The target is a putative transcriptional regulator from Cyanophyceae.

Target sequence: MKKMYCRLAVLMAEKDPQLSQRQLAEDTKLGVTTINRLFRNDFSRVDTHTIETLCLYFRCEIGDLFVLRKVE

Starting antibody Fv, with VH and VL each numbered sequentially: VH: EVQLVESGGGLVQPGGSLRLSCAASGFTSSYSYMHWVRQAPGKGLEWVASIITFNGAAYYADSVKGRFTISADTSKNTAYLQMNSLRAEDTAVYYCARSSSLSSKGALTYWGQGTLVTVSS VL: DIQMTQSPSSLSASVGDRVTITCRASQSIGKRLAWYQQKPGKAPKLLIYSASRLLSGVPSRFSGSRSGTDFTLTISSLQPEDFATYYCQQYFRFPDTFGQGTKVEIK

Co-folded model of the target and the binder:
């Protein structure tokens, strides 16, 4: 079974290994709770503003941010 | 009908200041970077500065850091480059450019025509 | 900082020739590589983004490819209007550095 997986932690490390979730929230004007849920893959919904903002910030495609991954 | 128009170039003495403007029109999204790229006469392209328009996060080439400031006014769809402590090696055509996540994933899709800055005694 | 080493610095070719320009990144940049064309007195024009994606409206004779940190722009059959200088640019991490440029002259 495949499940959606957010690669936020990977994109953060590639951009700047010292980039914190707090700094990312400040840089993007997104909520720290929203960032944390994406980082931990503890979410069931993501709004379009969040997706578009992160793709702009990391200069990536949506498929670089979200993938389908086998869990079992 | 997408257009970027630079203005504010001219002749200035070393140590002087100049402010460039880049007026953007025809864009449907505010989620973008605005960039300045320069080209000295007979030379290649050099990235100068970038800004995320909606939050003001800015990035600079080492050669201009501390002397140049990029800014954006989203209500006017305009980016600015404040250039202080100008030197002869800053002489170049300055292009503004725009990128977004939607069209070319951060590549410089749209360019203005350029404005000439000459720094000379 | 990421250096982009472009080669050759210039070349001459005949109409119809296959032309290849290379760009090497000093470290991994993934696919975040663009190619631009610039004609004298004009602003640069984007041709290729994401290493191999052709911008809409760019002739299909242009193509891009990647092997690791080596990137290639190919013109499959050179046309008279392809006389220009070509630049690569990485946009993986600021500063978004350009290659030195390759001037393509028609024999």
């Amino acid at each position: 079974m495949k499940k959606m997986y957010c690669r936020l932690a990977v994109l953060m490390a590639e951009k700047d290994p010292q980039l914190s979730q707090r700094q990312l929230a400040e840089d993007t004007k997104l909520g720290v709770t929203t960032i944390n849920r994406l980082f931990r893959n503890d979410f069931s919904r993501v709004d379009t503003h969040t997706i578009e903002t992160l793709c702009l910030y990391f200069r990536c495609e949506i498929g670089d941010l979200f993938v389908l991954r086998k869990v079992e | 009908e997408v257009q970027l128009v630079e203005s504010g170039g001219g002749l200035v003495q070393p140590g002087g200041s100049l402010r460039l403007s880049c007026a953007a029109s025809g864009f449907t999204s505010s989620y973008s970077y605005m960039h300045w790229v320069r080209q000295a006469p007979g030379k290649g392209l050099e990235w100068v500065a970038s800004i995320i328009t909606f939050n003001g996060a800015a990035y600079y080439a080492d050669s201009v850091k501390g002397r140049f400031t990029i800014s954006a006014d989203t209500s006017k769809n305009t980016a600015y480059l404040q250039m202080n402590s100008l030197r002869a090696e800053d002489t170049a055509v300055y292009y503004c450019a725009r990128s977004s996540s939607l069209s070319s994933k951060g590549a410089l899709t749209y360019w203005g025509q350029g404005t000439l800055v000459t720094v000379s005694s | 900082d990421i250096q982009m080493t472009q080669s050759p610095s210039s070349l001459s070719a005949s109409v119809g020739d296959r032309v290849t320009i290379t760009c090497r990144a000093s470290q991994s940049i993934g696919k975040r590589l663009a190619w631009y064309q610039q004609k004298p007195g004009k602003a640069p024009k984007l041709l290729i983004y994401s290493a191999s994606r052709l911008l809409s409206g760019v002739p299909s004779r242009f193509s891009g490819s990647r092997s690791g940190t080596d990137f290639t722009l190919t013109i499959s059959s050179l046309q008279p209007e392809d006389f220009a200088t070509y630049y690569c640019q990485q946009y993986f991490r600021f500063p978004d550095t350009f290659g030195q440029g390759t001037k393509v002259e028609i024999k």

All structures and binding effects described here are computed predictions, not experimental measurements.

The first variant puts arginine in place of VH Ser101, which rests against target Cys55, and leucine in place of VL Tyr91, which touches target Arg59 and hydrogen-bonds to it through the backbone. Predicted affinity decreases, so the starting design remains the parent sequence. No reliable complex emerges, and either the added bulk or the lost ring could be responsible.

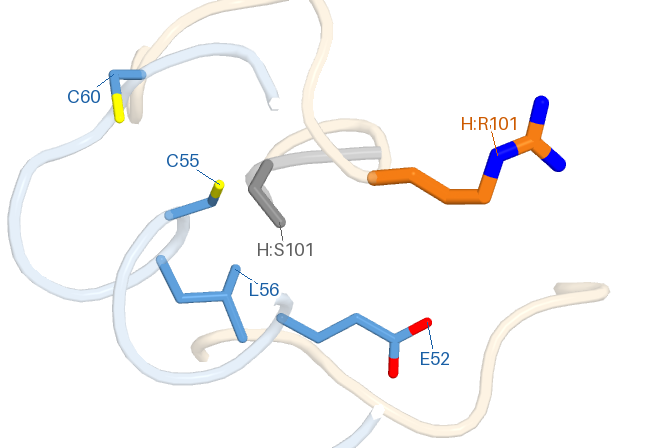
Arginine in place of VH Ser101 near target Glu52, Cys55, Leu56 and Cys60, with the old side chain gray, the new one orange and target residues blue. Throughout, dashed lines are the polar contacts of just the one model drawn; some don't hold up in repeat predictions, and the text doesn't count them.

Next come glutamate in place of VL Arg32, which hydrogen-bonds to the backbone of target Phe58 and Arg59, and leucine in place of VL Ser50, which has no stable contact. Predicted affinity decreases sharply, and both are dropped. The binding geometry is uncertain, but glutamate's inability to donate arginine's hydrogen bonds may contribute.

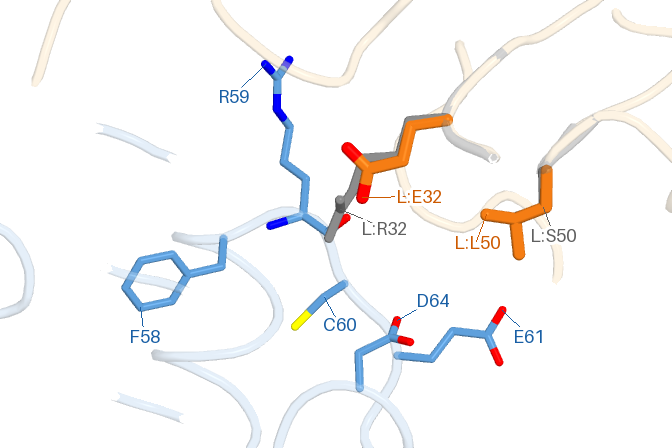
Glutamate in place of VL Arg32 and leucine in place of VL Ser50, overlaid on the parent pose near target Phe58, Arg59, Glu61 and Asp64.

Leucine in place of VH Asn55 alters a side chain that lies against target Lys29. The result is a large increase in predicted affinity, and this becomes the parent sequence. Leucine touches both Thr28 and Lys29 of the target, probably fitting their nonpolar portions better than an amide does. Nearby, VH Ile52 gains contact with target Tyr57 and VH Tyr59 with target Lys15, while VH Phe54 leaves target Thr53.

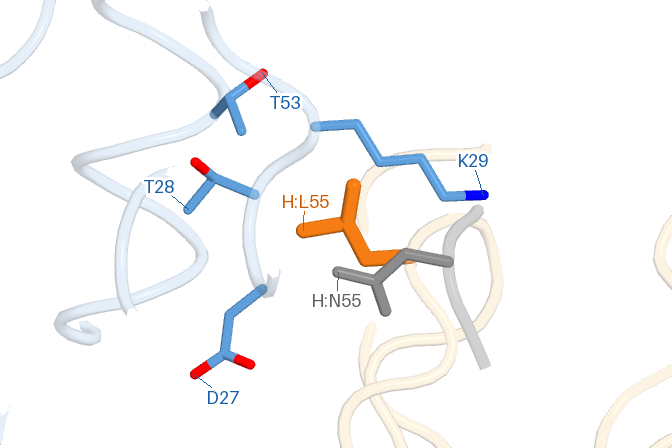
Leucine in place of VH Asn55, with target Asp27, Thr28, Lys29 and Thr53.

Asparagine in place of VH Leu55, the contact for target Thr28 and Lys29, is paired with tyrosine in place of VL Phe94, which leans on target Arg59. Predicted affinity decreases steeply, and the parent sequence stands. There is no dependable structure, but undoing the leucine gain could explain the drop without any help from tyrosine.

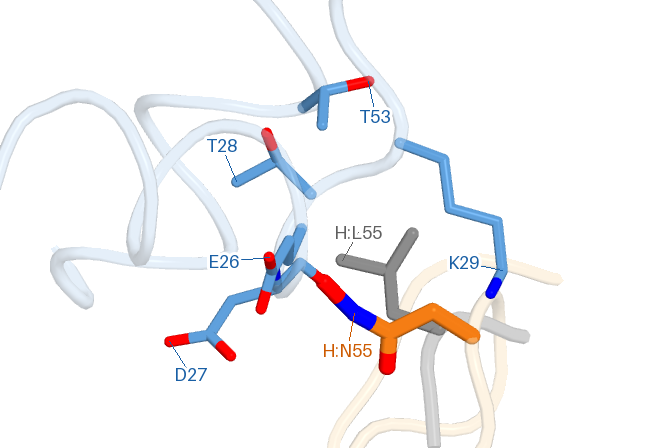
Asparagine in place of VH Leu55, near target Asp27, Thr28 and Lys29.

Two changes surround target Arg59: tyrosine in place of VL Phe94, which touches it, and glutamate in place of VL Asp96, its salt-bridge partner. A large decrease in predicted affinity follows, and neither is kept. The antibody cannot be placed confidently. Since ring and charge both survive, the site may be sensitive to an extra hydroxyl, a longer acid, or both.

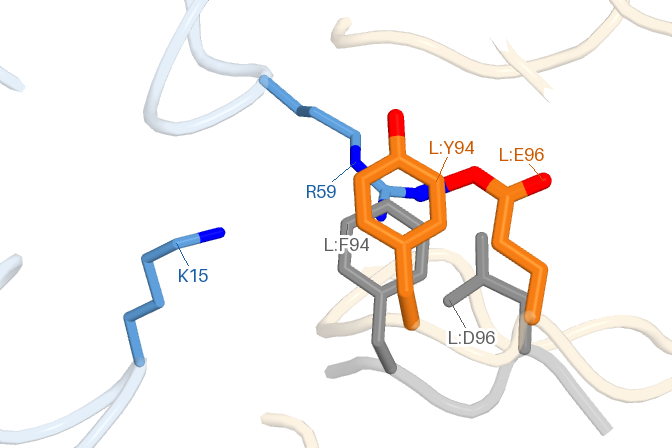
Tyrosine in place of VL Phe94 and glutamate in place of VL Asp96, with target Lys15 and Arg59.

Another variant has valine in place of VH Phe54, which contacts target Leu56 and makes a backbone hydrogen bond to target Lys29, and asparagine in place of VL Phe92, which touches target Glu14. Predicted affinity decreases, and the pair is discarded. Valine only grazes target Lys29 and Leu56, and asparagine only brushes target Arg59. Contacts gained elsewhere apparently cannot make up for two broad aromatic surfaces.

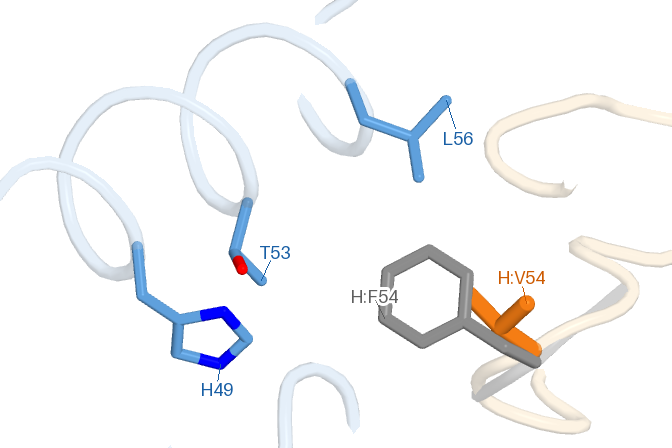
Valine in place of VH Phe54, with target His49, Thr53 and Leu56.

Valine in place of VH Tyr33 replaces a residue that hydrogen-bonds to the backbone of target Leu56 and Tyr57 and lies against Leu56 and Arg59. This decreases predicted affinity, so tyrosine stays. Valine retains only the Leu56 contact, suggesting that tyrosine's reach and hydroxyl matter here.

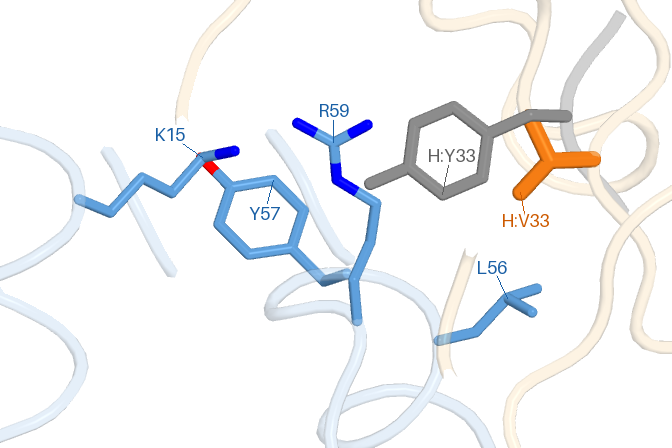
Valine in place of VH Tyr33, with target Lys15, Leu56, Tyr57 and Arg59.

Valine in place of VH Ala57, which grazes target Asp27, comes with leucine in place of VH Lys105, which touches target Glu61. Predicted affinity increases, and both join the parent sequence. Valine sits more fully against Asp27, while leucine covers target Cys60 as well as Glu61. Better nonpolar packing is a plausible reason, though neither change is tested alone.

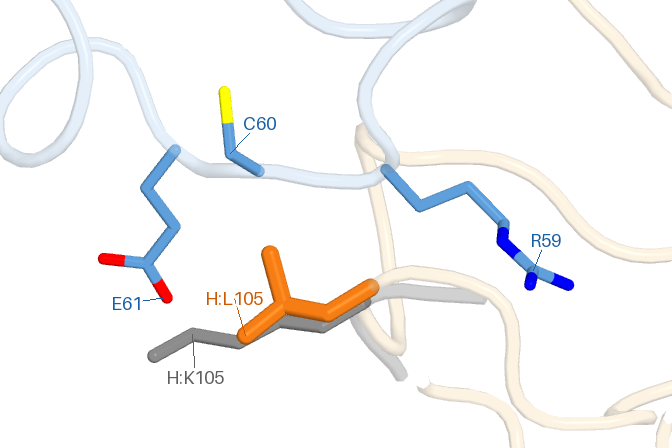
Leucine in place of VH Lys105, with target Arg59, Cys60 and Glu61.

The next variant carries glutamine in place of VH Val57, beside target Asp27, and glutamate in place of VL Phe94, against target Arg59. Together they decrease predicted affinity and are set aside. Glutamine still touches Asp27, and glutamate forms salt bridges with target Lys15 and Arg59, but VH Tyr33 loses its hydrogen bonds to the target backbone. The new charge pairs may not repay the loss of those bonds and the ring.

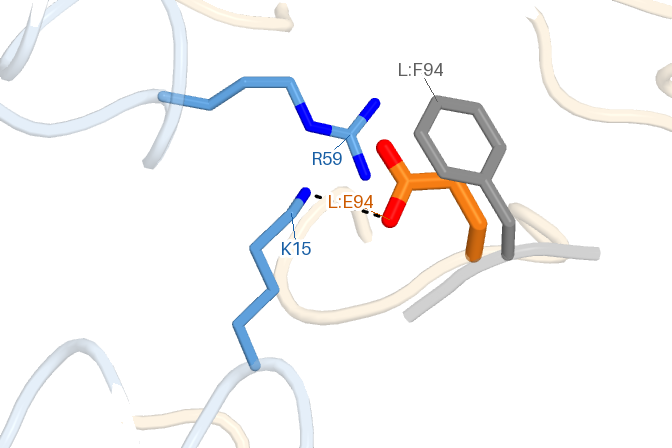
Glutamate in place of VL Phe94, with target Lys15 and Arg59.

Leucine in place of VH Ile52 reshapes a side chain touching target Leu56 and Tyr57. Predicted affinity is essentially unchanged, and isoleucine stays. Leucine keeps only Tyr57, and VH Tyr31 and Tyr33 lose some contacts too. These losses do not explain the even result, though the similar size and chemistry may.

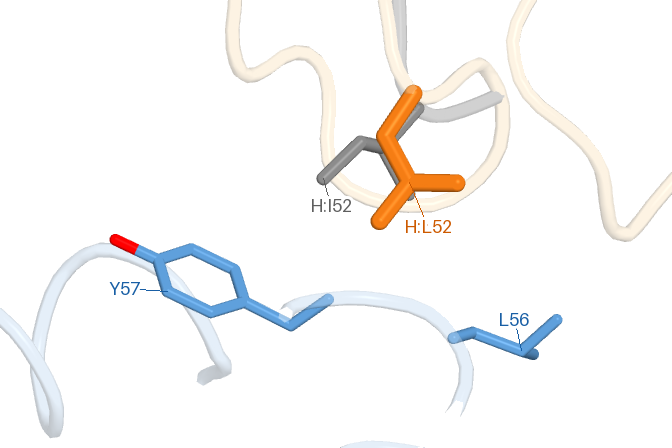
Leucine in place of VH Ile52, with target Leu56 and Tyr57.

Phenylalanine goes in place of VH Tyr31, which hydrogen-bonds to target His49 and touches target Glu52 and Leu56, alongside isoleucine in place of VL Phe94, against target Arg59. There is a decrease in predicted affinity, and neither is adopted. Isoleucine still meets Arg59, but the new phenylalanine has no lasting contact, and VL Arg53 loses its salt bridge to target Glu61. The missing hydroxyl or the missing VL ring could be the cause.

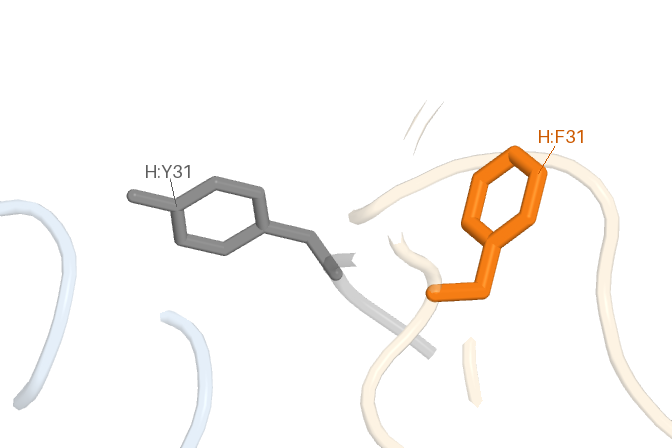
Phenylalanine in place of VH Tyr31, with the parent overlaid on the new pose and no target residue close enough to draw.

Valine in place of VH Ser101, which skims target Cys55, Leu56 and Cys60, is combined with glutamine in place of VH Leu105, which covers target Cys60 and Glu61. Predicted affinity holds about level, and the parent sequence is retained. Valine has no consistent partner, glutamine shifts to target Leu56 and Arg59, and VH Leu102 picks up target Glu52 and Leu56. Those gains may offset contacts lost by VL Arg53 and Phe92.

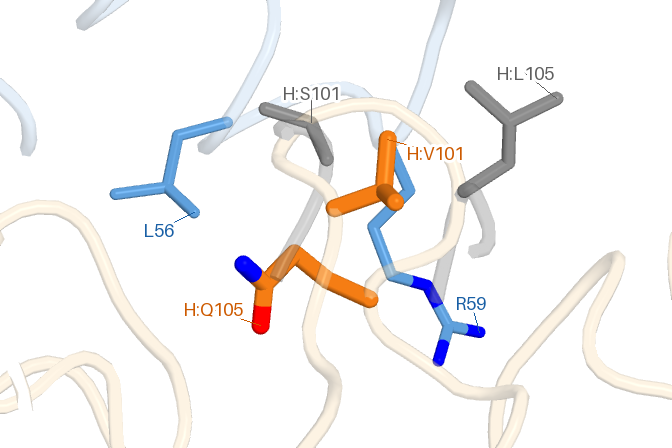
Glutamine in place of VH Leu105 and valine in place of VH Ser101, with the parent overlaid on the new pose near target Leu56 and Arg59.

Lysine in place of VH Tyr31, the contact for target His49, Glu52 and Leu56, accompanies aspartate in place of VL Arg32, which hydrogen-bonds to the backbone of target Arg59. The pair increases predicted affinity and is carried forward. Lysine only brushes tyrosine's former partners, while aspartate forms a salt bridge with target Lys15. VL Lys31 also pairs with target Asp64, VL Phe92 reaches target Lys15, and VL Arg93 meets target Pro17.

Better charge matching along VL may explain the gain, though neither change is isolated. The earlier variant with glutamate at VL position 32 fared much worse, so side-chain length, the accompanying change or the different parent sequence presumably matters.

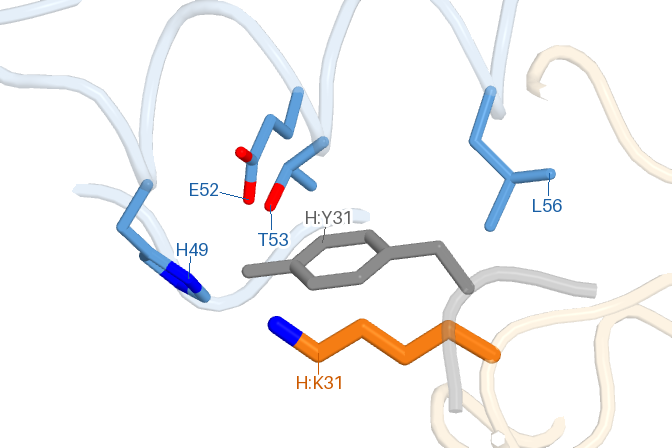
Lysine in place of VH Tyr31, with target His49, Glu52, Thr53 and Leu56.

Valine in place of VH Thr53 and asparagine in place of VL Gly30 alter two positions without stable target contacts. Predicted affinity barely moves, and neither is kept. Valine stays disengaged, asparagine hydrogen-bonds to target Glu14, and VH Lys31 bonds with target His49 and Glu52. Such polar contacts may gain little over the interactions with water they replace.

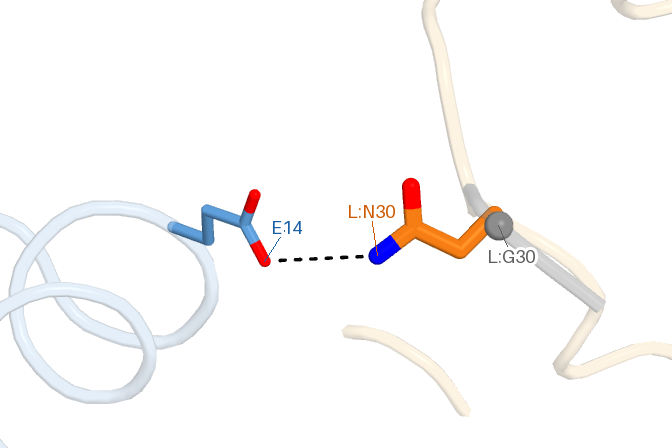
Asparagine in place of VL Gly30, with target Glu14.

Histidine in place of VH Ser101 enlarges a residue that now rests on target Leu56. This leaves predicted affinity about the same, and serine stays. Histidine makes no persistent contact, which suggests that serine's contact contributes little.

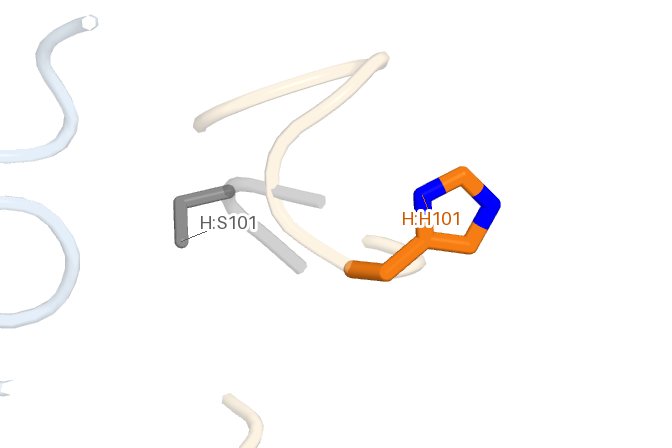
Histidine in place of VH Ser101, with the parent overlaid on the new pose and no target residue close enough to draw.

Asparagine in place of VH Val57, against target Asp27, is tried with glutamate in place of VH Tyr59, which lightly touches target Tyr57. Predicted affinity decreases, and both are dropped. Asparagine keeps the Asp27 contact, glutamate finds no regular partner, and VH Tyr33 loses its hydrogen bond to target Leu56. Making this patch more polar may unsettle the neighboring contacts.

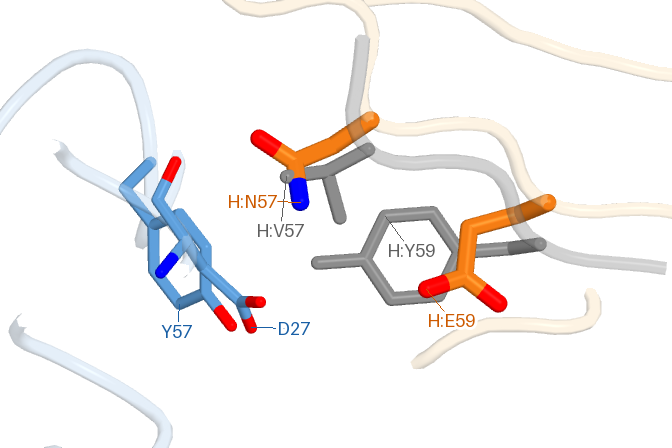
Asparagine in place of VH Val57 and glutamate in place of VH Tyr59, with target Asp27 and Tyr57.

The best design overall carries VH Lys31, Leu55, Val57 and Leu105, plus VL Asp32. Its predicted affinity is far above that of the starting design, and its interface is modelled with confidence.

Final sequence: VH: EVQLVESGGGLVQPGGSLRLSCAASGFTSSKSYMHWVRQAPGKGLEWVASIITFLGVAYYADSVKGRFTISADTSKNTAYLQMNSLRAEDTAVYYCARSSSLSSLGALTYWGQGTLVTVSS VL: DIQMTQSPSSLSASVGDRVTITCRASQSIGKDLAWYQQKPGKAPKLLIYSASRLLSGVPSRFSGSRSGTDFTLTISSLQPEDFATYYCQQYFRFPDTFGQGTKVEIK

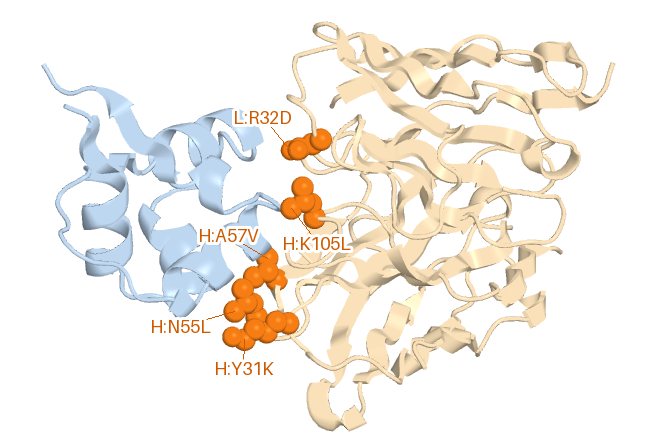
The whole final complex, with the target pale blue, the binder pale orange and side chains that differ from the start as orange spheres.

For this target, the predictions most clearly favor leucine at VH 55, against target Thr28 and Lys29, and tyrosine at VH 33, reaching the backbone of target Leu56 and Tyr57. Around them they favor nonpolar side chains: isoleucine or leucine at VH 52 and, on the evidence of paired changes, phenylalanine at VH 54, valine at VH 57 and leucine at VH 105.

On VL, the favored arrangement surrounds target Arg59 with Tyr91, Phe94 and Asp96, and keeps VL Phe92 against target Glu14 and Lys15. Complementary charges complete it, with VL Asp32, Lys31 and Arg53 facing target Lys15, Asp64 and Glu61, respectively.

The predictions argue against shrinking the central aromatic residues or making VH 57 polar, and every variant that replaces VL Phe94 fares worse, though always alongside another change. Extra hydrogen bonds and salt bridges do not reliably increase predicted affinity, especially when they come at the expense of existing contacts.